This talk follows one nanobody, a single-domain antibody of 113 residues, as it is edited against one target: a copper-binding protein of the plastocyanin/azurin family from Pseudomonadota. Proteins of this family are typically small electron carriers.

The target chain reads: MLNKSITIFIAFLLSLSASANEMANVSIKKFEFIPKEITVKKGTKIRWTNNEKRQYHNVWFEEQGVPEPDYFFPEEYFEMEFNEVGTFPYRCGPHPKMTGVVIVTD

The starting nanobody reads: DVQLQASGGGSVQAGGSLRLSCVASQNISDMDWMGWYRQVPGSQRERVALILGTRPIYAGSVEGRFTISRDNAKNSIYLQMNNLKPEDSAVYYCRANYGDSYWGQGTQVTVSS

Structure prediction before any mutation:
């Protein structure tokens, strides 16, 4: 592996881990979605994990016209699969300043 | 630091009932929230029931069959489990949030058909 330190091989592996055929992750801590903006390929499942100590949150794609979803508590998670190309802003319902965006590409 | 002691697990036939108890080492009136989780081997823990202030919140799979309650005088919460099903078999954990999250030792519930 070190003898084959061509950046292309490492970049390909990182790209596969980040976006390809696996789950992407968003962490929630200190009332923030981390990363605030995430770009994934169509077909990716994203997991939001609540890493707060006490606070419950949700992930609400309000601009898509969906009802506010249930809360998830510390050490719990919410998952969603993204099958359409586009830009999908979201927020926490109880915490309107907690915002994020999912960008889905081909 | 909060110590939690869960008890009341056991074996029961499908359709039966069990009552779990969790005793806390501090006043439960001071907790942010408390609840019951369960875990089947090979799976993550899932929330079963939680009391947020005075409001109970239930997983859909147990709503109508399970009832969470609290008794501040006994420093305890309870889970009344009625109409038990084989899929309710799990290790049940008490959880309390008081700044940080604290977990009790598990109590095994086994429901046989």
């Amino acid at each position: 592996m070190l003898n084959k330190s061509i950046t292309i091989f490492i970049a390909f592996l990182l790209s596969l881990s980040a976006s390809a055929n696996e789950m992407a992750n968003v962490s929630i801590k200190k009332f923030e979605f981390i990363p605030k903006e995430i770009t994934v390929k169509k077909g990716t499942k994203i997991r939001w994990t609540n890493n707060e100590k006490r606070q419950y949150h949700n992930v609400w794609f309000e601009e898509q016209g969906v009802p506010e979803p249930d809360y998830f508590f510390p050490e719990e998670y919410f998952e969603m699969e993204f099958n359409e190309v586009g830009t999908f802003p979201y927020r926490c319902g109880p915490h309107p300043k907690m915002t994020g965006v999912v960008i889905v590409t081909d | 630091d909060v110590q939690l002691q869960a008890s009341g697990g056991g074996s029961v036939q499908a359709g039966g009932s069990l009552r779990l108890s969790c005793v806390a080492s501090q006043n439960i009136s001071d907790m942010d929230w408390m609840g019951w989780y369960r875990q089947v081997p090979g799976s993550q823990r899932e929330r079963v029931a939680l009391i947020l202030g005075t409001r109970p919140i239930y997983a859909g799979s147990v709503e109508g069959r399970f009832t969470i309650s609290r008794d501040n005088a006994k420093n305890s919460i309870y889970l009344q489990m009625n109409n038990l099903k084989p899929e309710d078999s799990a290790v049940y954990y008490c959880r309390a949030n008081y700044g940080d999250s604290y977990w009790g030792q598990g109590t095994q519930v086994t429901v046989s058909s």

Residues are numbered straight along each chain, so the numbers differ from the usual antibody schemes. The parts to watch are the three binding loops, CDR1, CDR2 and CDR3, and the framework that holds them up.

How does the starting design sit on the target? The model can't say with any confidence. It offers no binding position firm enough to read contacts from, so at first we know the sequence but not the interface. One caution covers everything that follows: the structures are predictions, and each change in binding is a computer model's judgement of those predictions, not a laboratory measurement.

Each variant starts from the current lead, meaning the best design so far. If a variant ranks higher, all its substitutions carry forward; otherwise they are all dropped.

## Variant 1: Asp100 to Gln

We begin in CDR3 with Asp100 to Gln, which swaps a negative charge for a neutral, polar side chain of somewhat greater length. The substitution is predicted to be neutral, and the starting design remains the current lead. Neither version has a trustworthy pose, so the contacts can't tell us why the charge makes so little difference here.

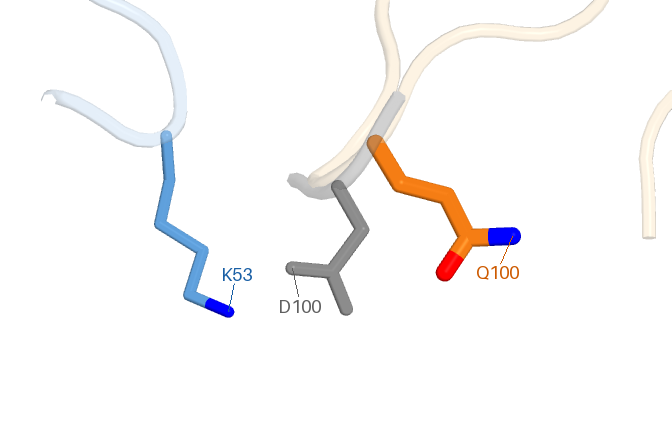
Asp100 to Gln on the binder, old side chain in gray and new one in orange, with the target's Lys53 in blue. The close-ups each come from a single predicted structure, whose polar contacts are dashed; the text follows the consensus of the predictions, so the two can differ.

## Variant 2: Leu52 to Ala, Gly99 to Ala and Asp100 to Tyr

This variant trims Leu52 in CDR2 to Ala, and in CDR3 adds a methyl group at Gly99 and an aromatic ring at position 100. It ranks lower than the current lead, so all three substitutions are dropped. Again the model settles on no pose before or after, and with three changes made at once, the loss can't be pinned on any one of them.

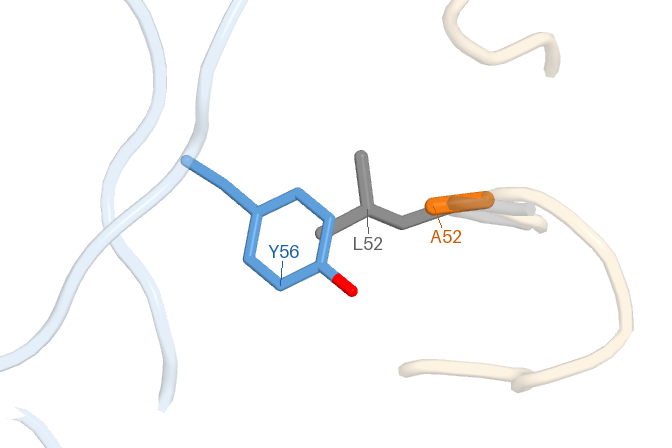
Leu52 to Ala, with the old binder laid onto the new pose and the target's Tyr56 shown.

## Variant 3: Tyr98 to Asp

Here a single CDR3 residue changes: Tyr98, large and aromatic, becomes Asp, small and negatively charged. The predicted effect is positive, and Asp98 joins the current lead. Now a contact can be read: the backbone of Asp98 hydrogen-bonds to the target's Arg54. Since the bond comes from the backbone, the side chain's own role is less certain. A negative charge near an arginine is plausibly welcome, but that is an inference, and no salt bridge is modelled between the two.

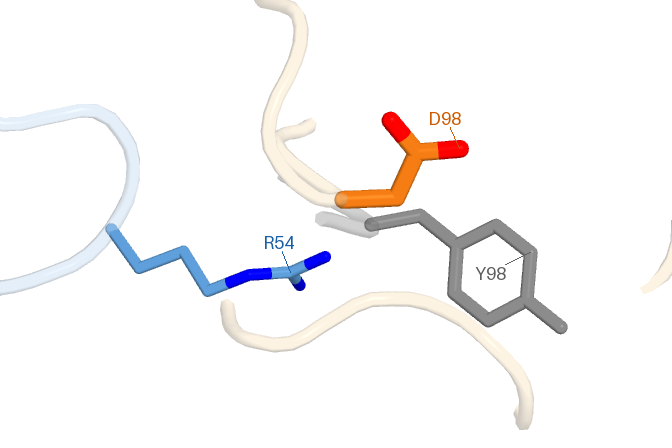
Tyr98 to Asp, drawn with the target's Arg54.

## Variant 4: Asp32 to Asn, Arg55 to Glu and Ser101 to Thr

Three loops change together: Asp32 in CDR1 loses its charge, Arg55 in CDR2 has its charge reversed, and Ser101 in CDR3 gains a methyl group. A large loss is predicted, and the current lead stands. In that lead, Asp32 lies against the target's Arg54 and forms a salt bridge with it, while Arg55 and Ser101 make only slight contact with Tyr71 and Glu75. The variant has no reliable pose. Asn can't form that salt bridge, which may be part of the cost, but the three changes aren't separated.

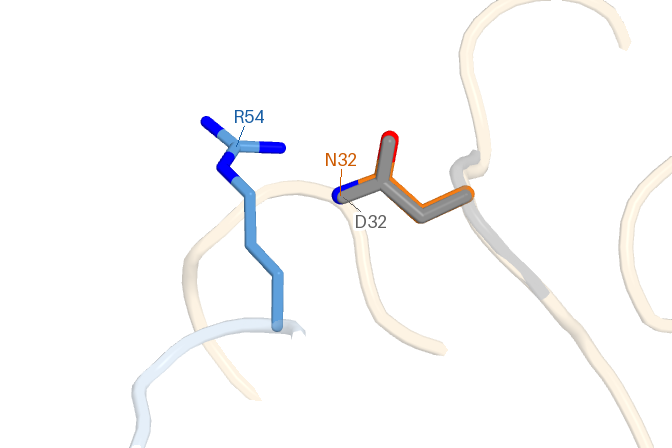
Asp32 to Asn, with the variant laid onto the earlier design's pose beside the target's Arg54.

## Variant 5: Asn97 to Ser, Gly99 to Lys and Ser101 to Gly

All three substitutions fall in CDR3: a shorter polar side chain at 97, a long positive one at 99, and none at all at 101. The variant ranks far lower than the current lead and goes no further. Before the change, the Asn97 side chain hydrogen-bonds to the backbone of the target's Lys53, Gly99 sits at the edge of Lys53 and Arg54, and Ser101 just meets Glu75. Afterwards no dependable contacts remain. Placing Lys99 near two positively charged target residues could cause repulsion, though the other two changes may matter as much.

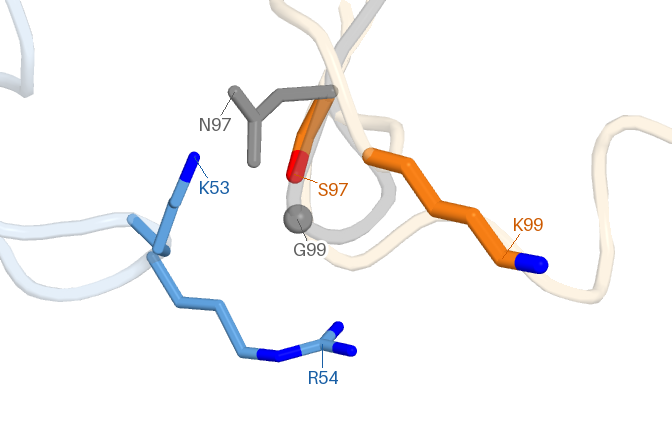
Asn97 to Ser and Gly99 to Lys, with the variant laid onto the earlier design's pose near the target's Lys53 and Arg54.

## Variant 6: Leu50 to Phe, Asp98 to Glu and Ser101 to Thr

Leu50 in CDR2 gains an aromatic ring, while Asp98 and Ser101 in CDR3 each grow slightly. Together they are predicted to be strongly deleterious, so Leu50, Asp98 and Ser101 all stay. In the current lead, Leu50 rests against the target's Phe73, a greasy contact between two nonpolar side chains, and the backbone of Asp98 bonds to Arg54. The model loses its grip on the pose once all three change. Glu keeps the negative charge of Asp, so charge alone doesn't account for the result.

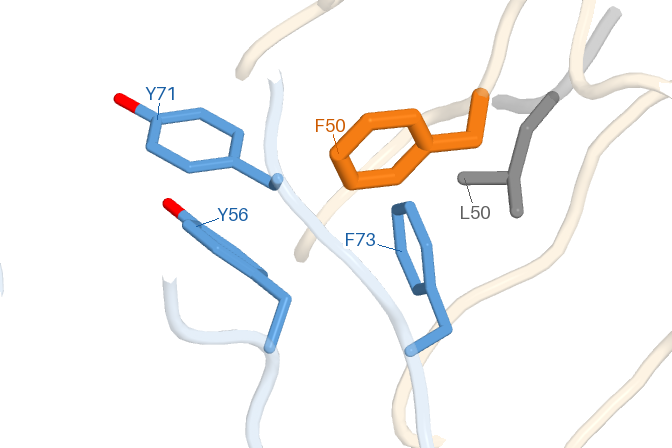
Leu50 to Phe, with the target's Tyr56, Tyr71 and Phe73.

## Variant 7: Trp33 to Phe

In CDR1, Trp33 becomes Phe, a smaller aromatic residue with no polar group on its ring. This variant ranks higher, and Phe33 enters the current lead. Trp33 had hydrogen-bonded to the backbone of the target's Arg54 while lying against Phe73 and Pro74. Phe33 gives up the hydrogen bond and keeps both nonpolar contacts. The listed contacts therefore show a loss and no gain, and don't explain the improvement. They do suggest that the hydrogen bond is dispensable.

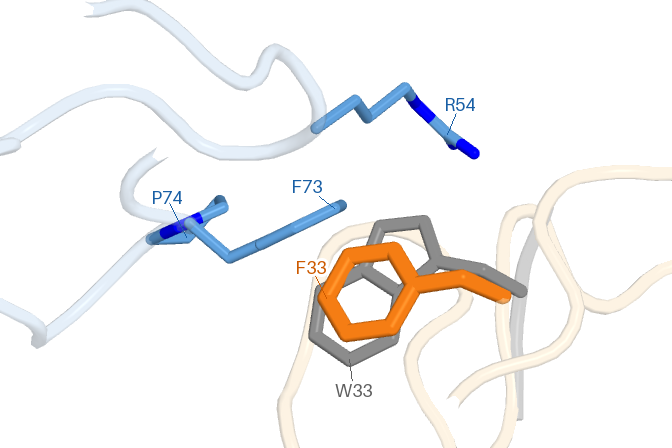
Trp33 to Phe, with the target's Arg54, Phe73 and Pro74.

## Variant 8: Arg95 to Leu

Arg95 opens CDR3, and here it becomes Leu, trading a long positive side chain for a nonpolar one. The predicted effect is strongly negative, and Arg95 is kept. In the current lead, its side chain forms salt bridges with the target's Glu75 and Glu76 and hydrogen-bonds to the backbone of Pro74. Leu can do neither, and the confident pose disappears. This is a lone substitution, so the loss belongs to it. The likely reason is the missing positive charge opposite two glutamates.

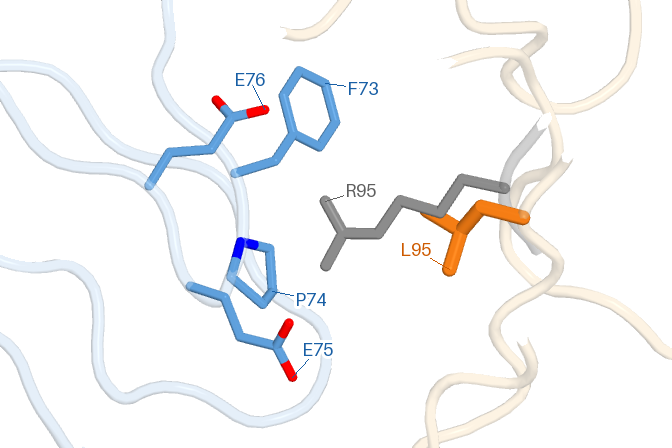
Arg95 to Leu, with the target's Phe73, Pro74, Glu75 and Glu76.

## Variant 9: Arg95 to Gly, Asn97 to Glu and Gly99 to Tyr

This CDR3 variant removes the side chain at 95, puts a negative charge at 97 and adds a large aromatic ring at 99. It ranks far lower, and none of the three is kept. The salt bridges from Arg95 to Glu75 and Glu76 can't form with Gly, and the hydrogen bond from Asn97 to the backbone of Lys53 is no longer seen, as the variant has no clear pose. Losing the charge at 95 probably contributes, but how much Glu97 and Tyr99 add is unknown.

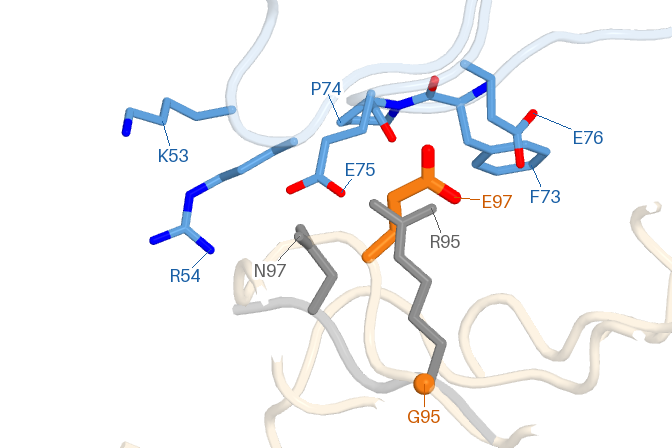
Asn97 to Glu and Arg95 to Gly, with the variant laid onto the earlier design's pose and the target's Lys53, Arg54, Phe73, Pro74, Glu75 and Glu76.

## Variant 10: Leu50 to Val, Arg95 to Asn and Asp98 to Leu

Leu50 is shortened to Val, Arg95 becomes the neutral Asn, and Asp98 becomes the nonpolar Leu. The model predicts a large loss, leaving the current lead unchanged. Three established contacts are at stake: Leu50 against Phe73, Arg95 with Glu75, Glu76 and the Pro74 backbone, and the Asp98 backbone with Arg54. None can be read confidently in the variant. Asn is polar but uncharged, so it can't replace the salt bridges of Arg95, a probable share of the damage.

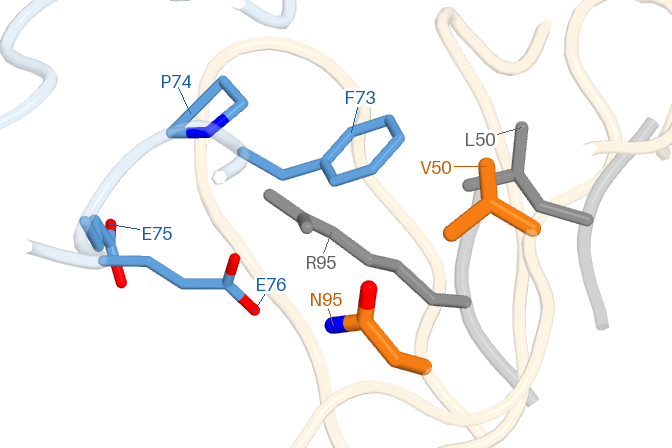
Arg95 to Asn and Leu50 to Val, with the target's Phe73, Pro74, Glu75 and Glu76.

## Variant 11: Leu52 to Gly, Arg55 to His and Gly99 to Ala

Two substitutions fall in CDR2, where Leu52 loses its side chain and Arg55 becomes His, and one in CDR3, where Gly99 gains a methyl group. The set is predicted to be highly deleterious and is discarded. In the current lead, Leu52 rests against the target's Tyr56, while Arg55 and Gly99 make only light contact, with Tyr71 and with Lys53 and Arg54. Gly can't offer Tyr56 a side chain to lean on, which may hurt, though this trial can't isolate that effect.

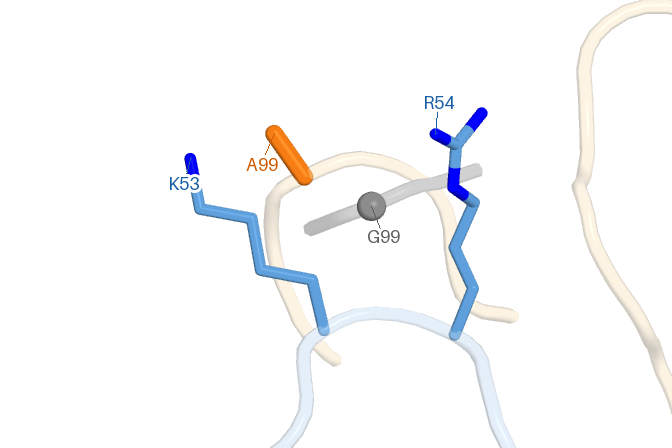
Gly99 to Ala, with the target's Lys53 and Arg54.

## Variant 12: Leu50 to Phe

Leu50 to Phe returns, this time alone. The variant ranks lower, so Leu50 remains. Both side chains lie against the target's Phe73, and the pose can be read in both cases. The listed contact is the same, so it doesn't explain the loss. One possibility is that the larger ring fits less comfortably in the space that Leu fills.

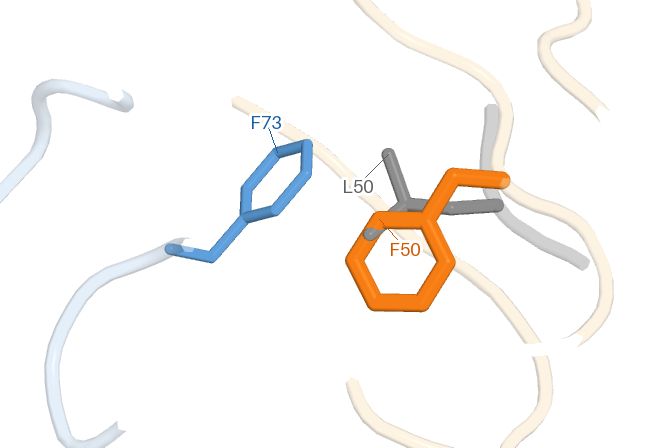
Leu50 to Phe, with the target's Phe73.

## Variant 13: Phe33 to Trp, Asp100 to Glu and Ser101 to Ala

Position 33 goes back to its original Trp, while in CDR3 Asp100 lengthens to Glu and Ser101 loses its hydroxyl group. A large predicted loss follows, and Phe33, Asp100 and Ser101 stay in the current lead. Phe33 lies against the target's Phe73 and Pro74, and the other two touch Lys53 and Glu75 only lightly. With no firm pose for the variant, its contacts give no reason. Trp33 already ranked below Phe33 when tested alone, but the size of this drop may owe something to its companions.

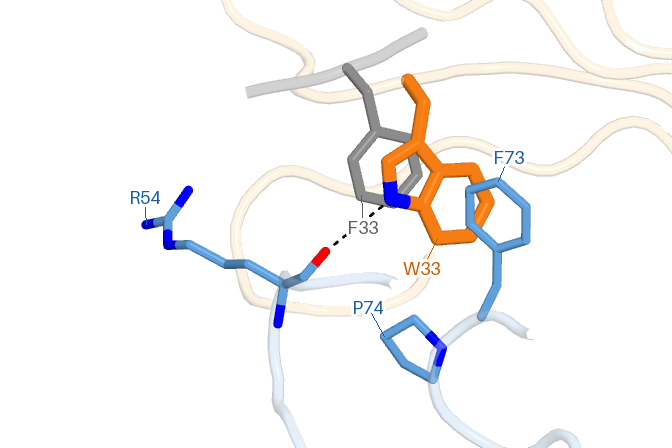
Phe33 to Trp, with the target's Arg54, Phe73 and Pro74.

## Variant 14: Phe33 to Val, Asn97 to Arg and Ser101 to Asp

Here Phe33 loses its aromatic ring, Asn97 becomes a long positive residue, and Ser101 becomes negative. The variant ranks far lower than the current lead, and all three are set aside. The contacts in question are Phe33 against Phe73 and Pro74, the Asn97 side chain to the Lys53 backbone, and the light touch of Ser101 on Glu75. Asp101 would bring a negative charge close to that glutamate, a plausible source of repulsion, but the trial doesn't separate it from the other changes.

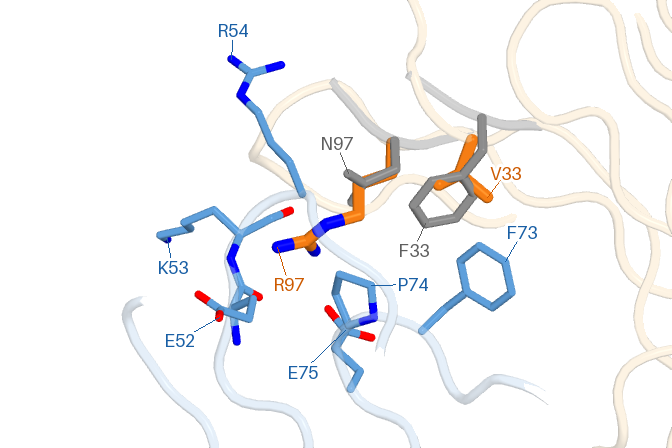
Asn97 to Arg and Phe33 to Val, with the variant laid onto the earlier design's pose and the target's Glu52, Lys53, Arg54, Phe73, Pro74 and Glu75.

## Variant 15: Arg95 to Tyr

Arg95 is changed alone again, now to Tyr, which is large and can hydrogen-bond but carries no positive charge. The predicted effect is severely negative, and Arg95 stays. The salt bridges to Glu75 and Glu76 are no longer available, and the model finds no secure pose. Bulk and a polar group evidently don't compensate in the prediction, which again points to charge as the likely requirement.

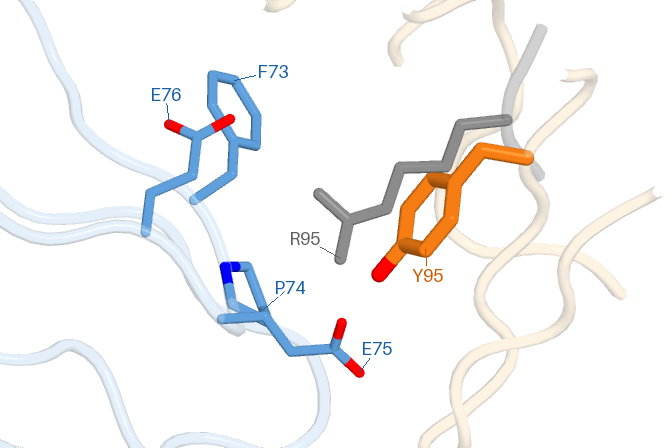
Arg95 to Tyr, with the target's Phe73, Pro74, Glu75 and Glu76.

## Variant 16: Thr54 to Glu, Ile57 to Met and Gly99 to Phe

In CDR2, Thr54 becomes negative and Ile57 becomes the more flexible Met; in CDR3, Gly99 takes on an aromatic ring. The combination is predicted to be far worse, and the current lead holds. Residue 54 has no lasting contact with the target in either version. Ile57 lies against Tyr71, whereas Met57 only grazes Tyr71 and Phe73. Phe99 does gain a contact with Arg54, but the whole binder shifts on the target. That added contact evidently doesn't offset the rest, and no single substitution can be blamed.

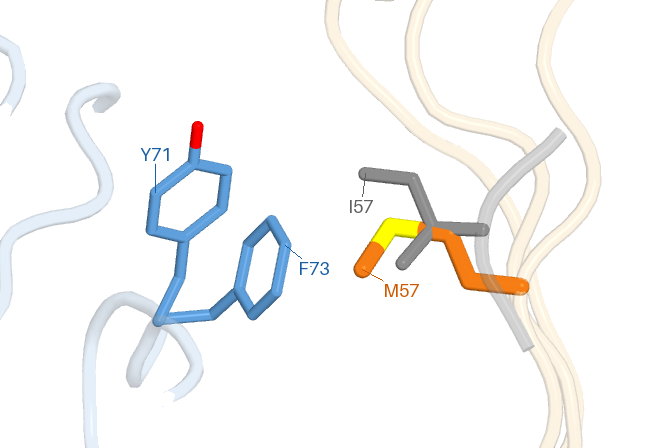
Ile57 to Met, with the target's Tyr71 and Phe73.

## Variant 17: Asp32 to Ser, Leu50 to Ala and Leu52 to His

Asp32 in CDR1 becomes the small, neutral Ser, while in CDR2 Leu50 shrinks to Ala and Leu52 becomes His. This variant ranks far higher, and all three substitutions enter the current lead. Ser32 gives up the salt bridge with Arg54 but hydrogen-bonds to it and stays against it. Ala50 still meets Phe73. His52 keeps the contact with Tyr56, adds one with Phe73, and hydrogen-bonds to the Arg54 backbone. Nearby, Arg55 gains a hydrogen bond to Tyr56, and Ile57 now reaches Tyr56 and Phe73. His is both polar and aromatic, which may suit this mixed surface, but the gain belongs to the trio.

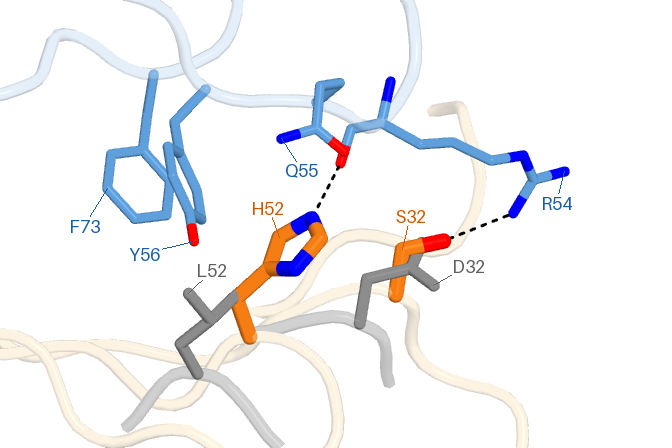
Leu52 to His and Asp32 to Ser, with the target's Arg54, Gln55, Tyr56 and Phe73.

## Variant 18: Ile28 to Val, Ile57 to Met and Gly99 to Phe

Ile28 in CDR1 is trimmed to Val, and Met57 and Phe99 are tried again, now on the newer lead. A large loss is predicted, so none of them is adopted. Residue 28 has no steady contact before or after. Met57 keeps all three of Ile57's neighbours: Tyr56, Tyr71 and Phe73. Phe99 lies against Arg54, and its backbone hydrogen-bonds to Lys53. The one listed loss is the hydrogen bond from Ser32 to Arg54, which seems too little to explain so large a drop.

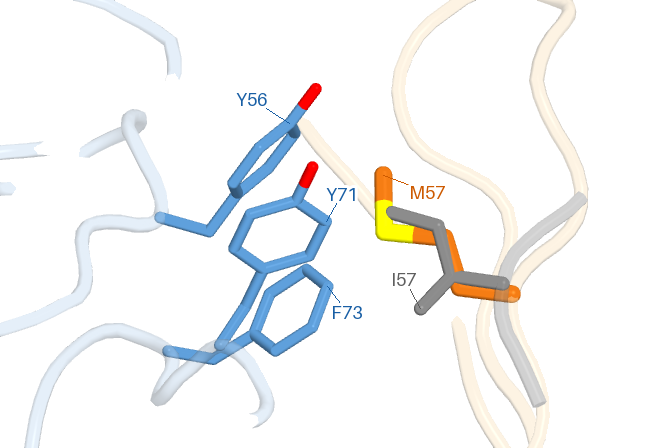
Ile57 to Met, with the target's Tyr56, Tyr71 and Phe73.

## The design we finish with

The overall best is the lead from variant 17. It carries Ser32, Phe33, Ala50, His52 and Asp98, and ranks far higher than the starting design. The model is moderately confident in its interface.

The final sequence reads: DVQLQASGGGSVQAGGSLRLSCVASQNISDMSFMGWYRQVPGSQRERVAAIHGTRPIYAGSVEGRFTISRDNAKNSIYLQMNNLKPEDSAVYYCRANDGDSYWGQGTQVTVSS

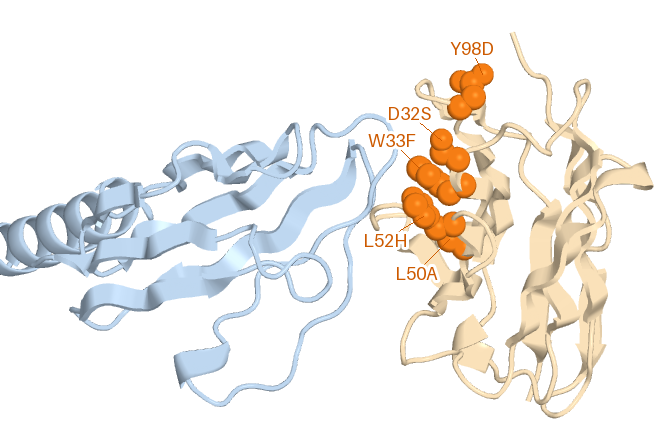
The whole final complex, target in pale blue and binder in pale orange, with side chains that differ from the start shown as orange spheres.

## What this target wants from a binder

The predicted site combines a loop from Lys53 to Tyr56, a second from Asp70 to Pro74, and the strand residues Glu75, Glu76 and Tyr77. It offers aromatic surface flanked by charge, and the predictions favor a binder that answers both.

The clearest lesson is at position 95: keep Arg, facing Glu75 and Glu76. Leu and Tyr each fail alone in the predictions, and Gly and Asn fail in company. The framework supports the same patch, with Arg47 forming a salt bridge to Glu76, Tyr37 hydrogen-bonding to Glu76, and Gln44 to Tyr77. None of these three was varied.

Around Phe73, the predictions favor nonpolar contacts of the right size. At position 33, Phe beats Trp in a direct comparison, while Val was tried only alongside other changes. At position 50, Phe is worse than Leu on its own, and Ala does well as part of the winning trio. Ile57 lies against Tyr56, Tyr71 and Phe73 and is worth keeping, though Met was never tested there without Phe99.

Around Arg54 and Tyr56, polar side chains that can also make close contact look useful. Ser32 and His52 fill that role in the final design, but their separate contributions are unknown. Arg55 adds hydrogen bonds to Tyr56 and Tyr71. In CDR3, Asp98 is favored over Tyr, with its backbone bonding to Arg54.

Finally, be wary of losing the positive charge at 95 or putting a larger ring at 50. Treat changes at Asn97, Gly99 and Ser101 with caution too: every variant that included one ranked lower, but always with other substitutions present, so the predictions advise care there without proving that any one residue is essential.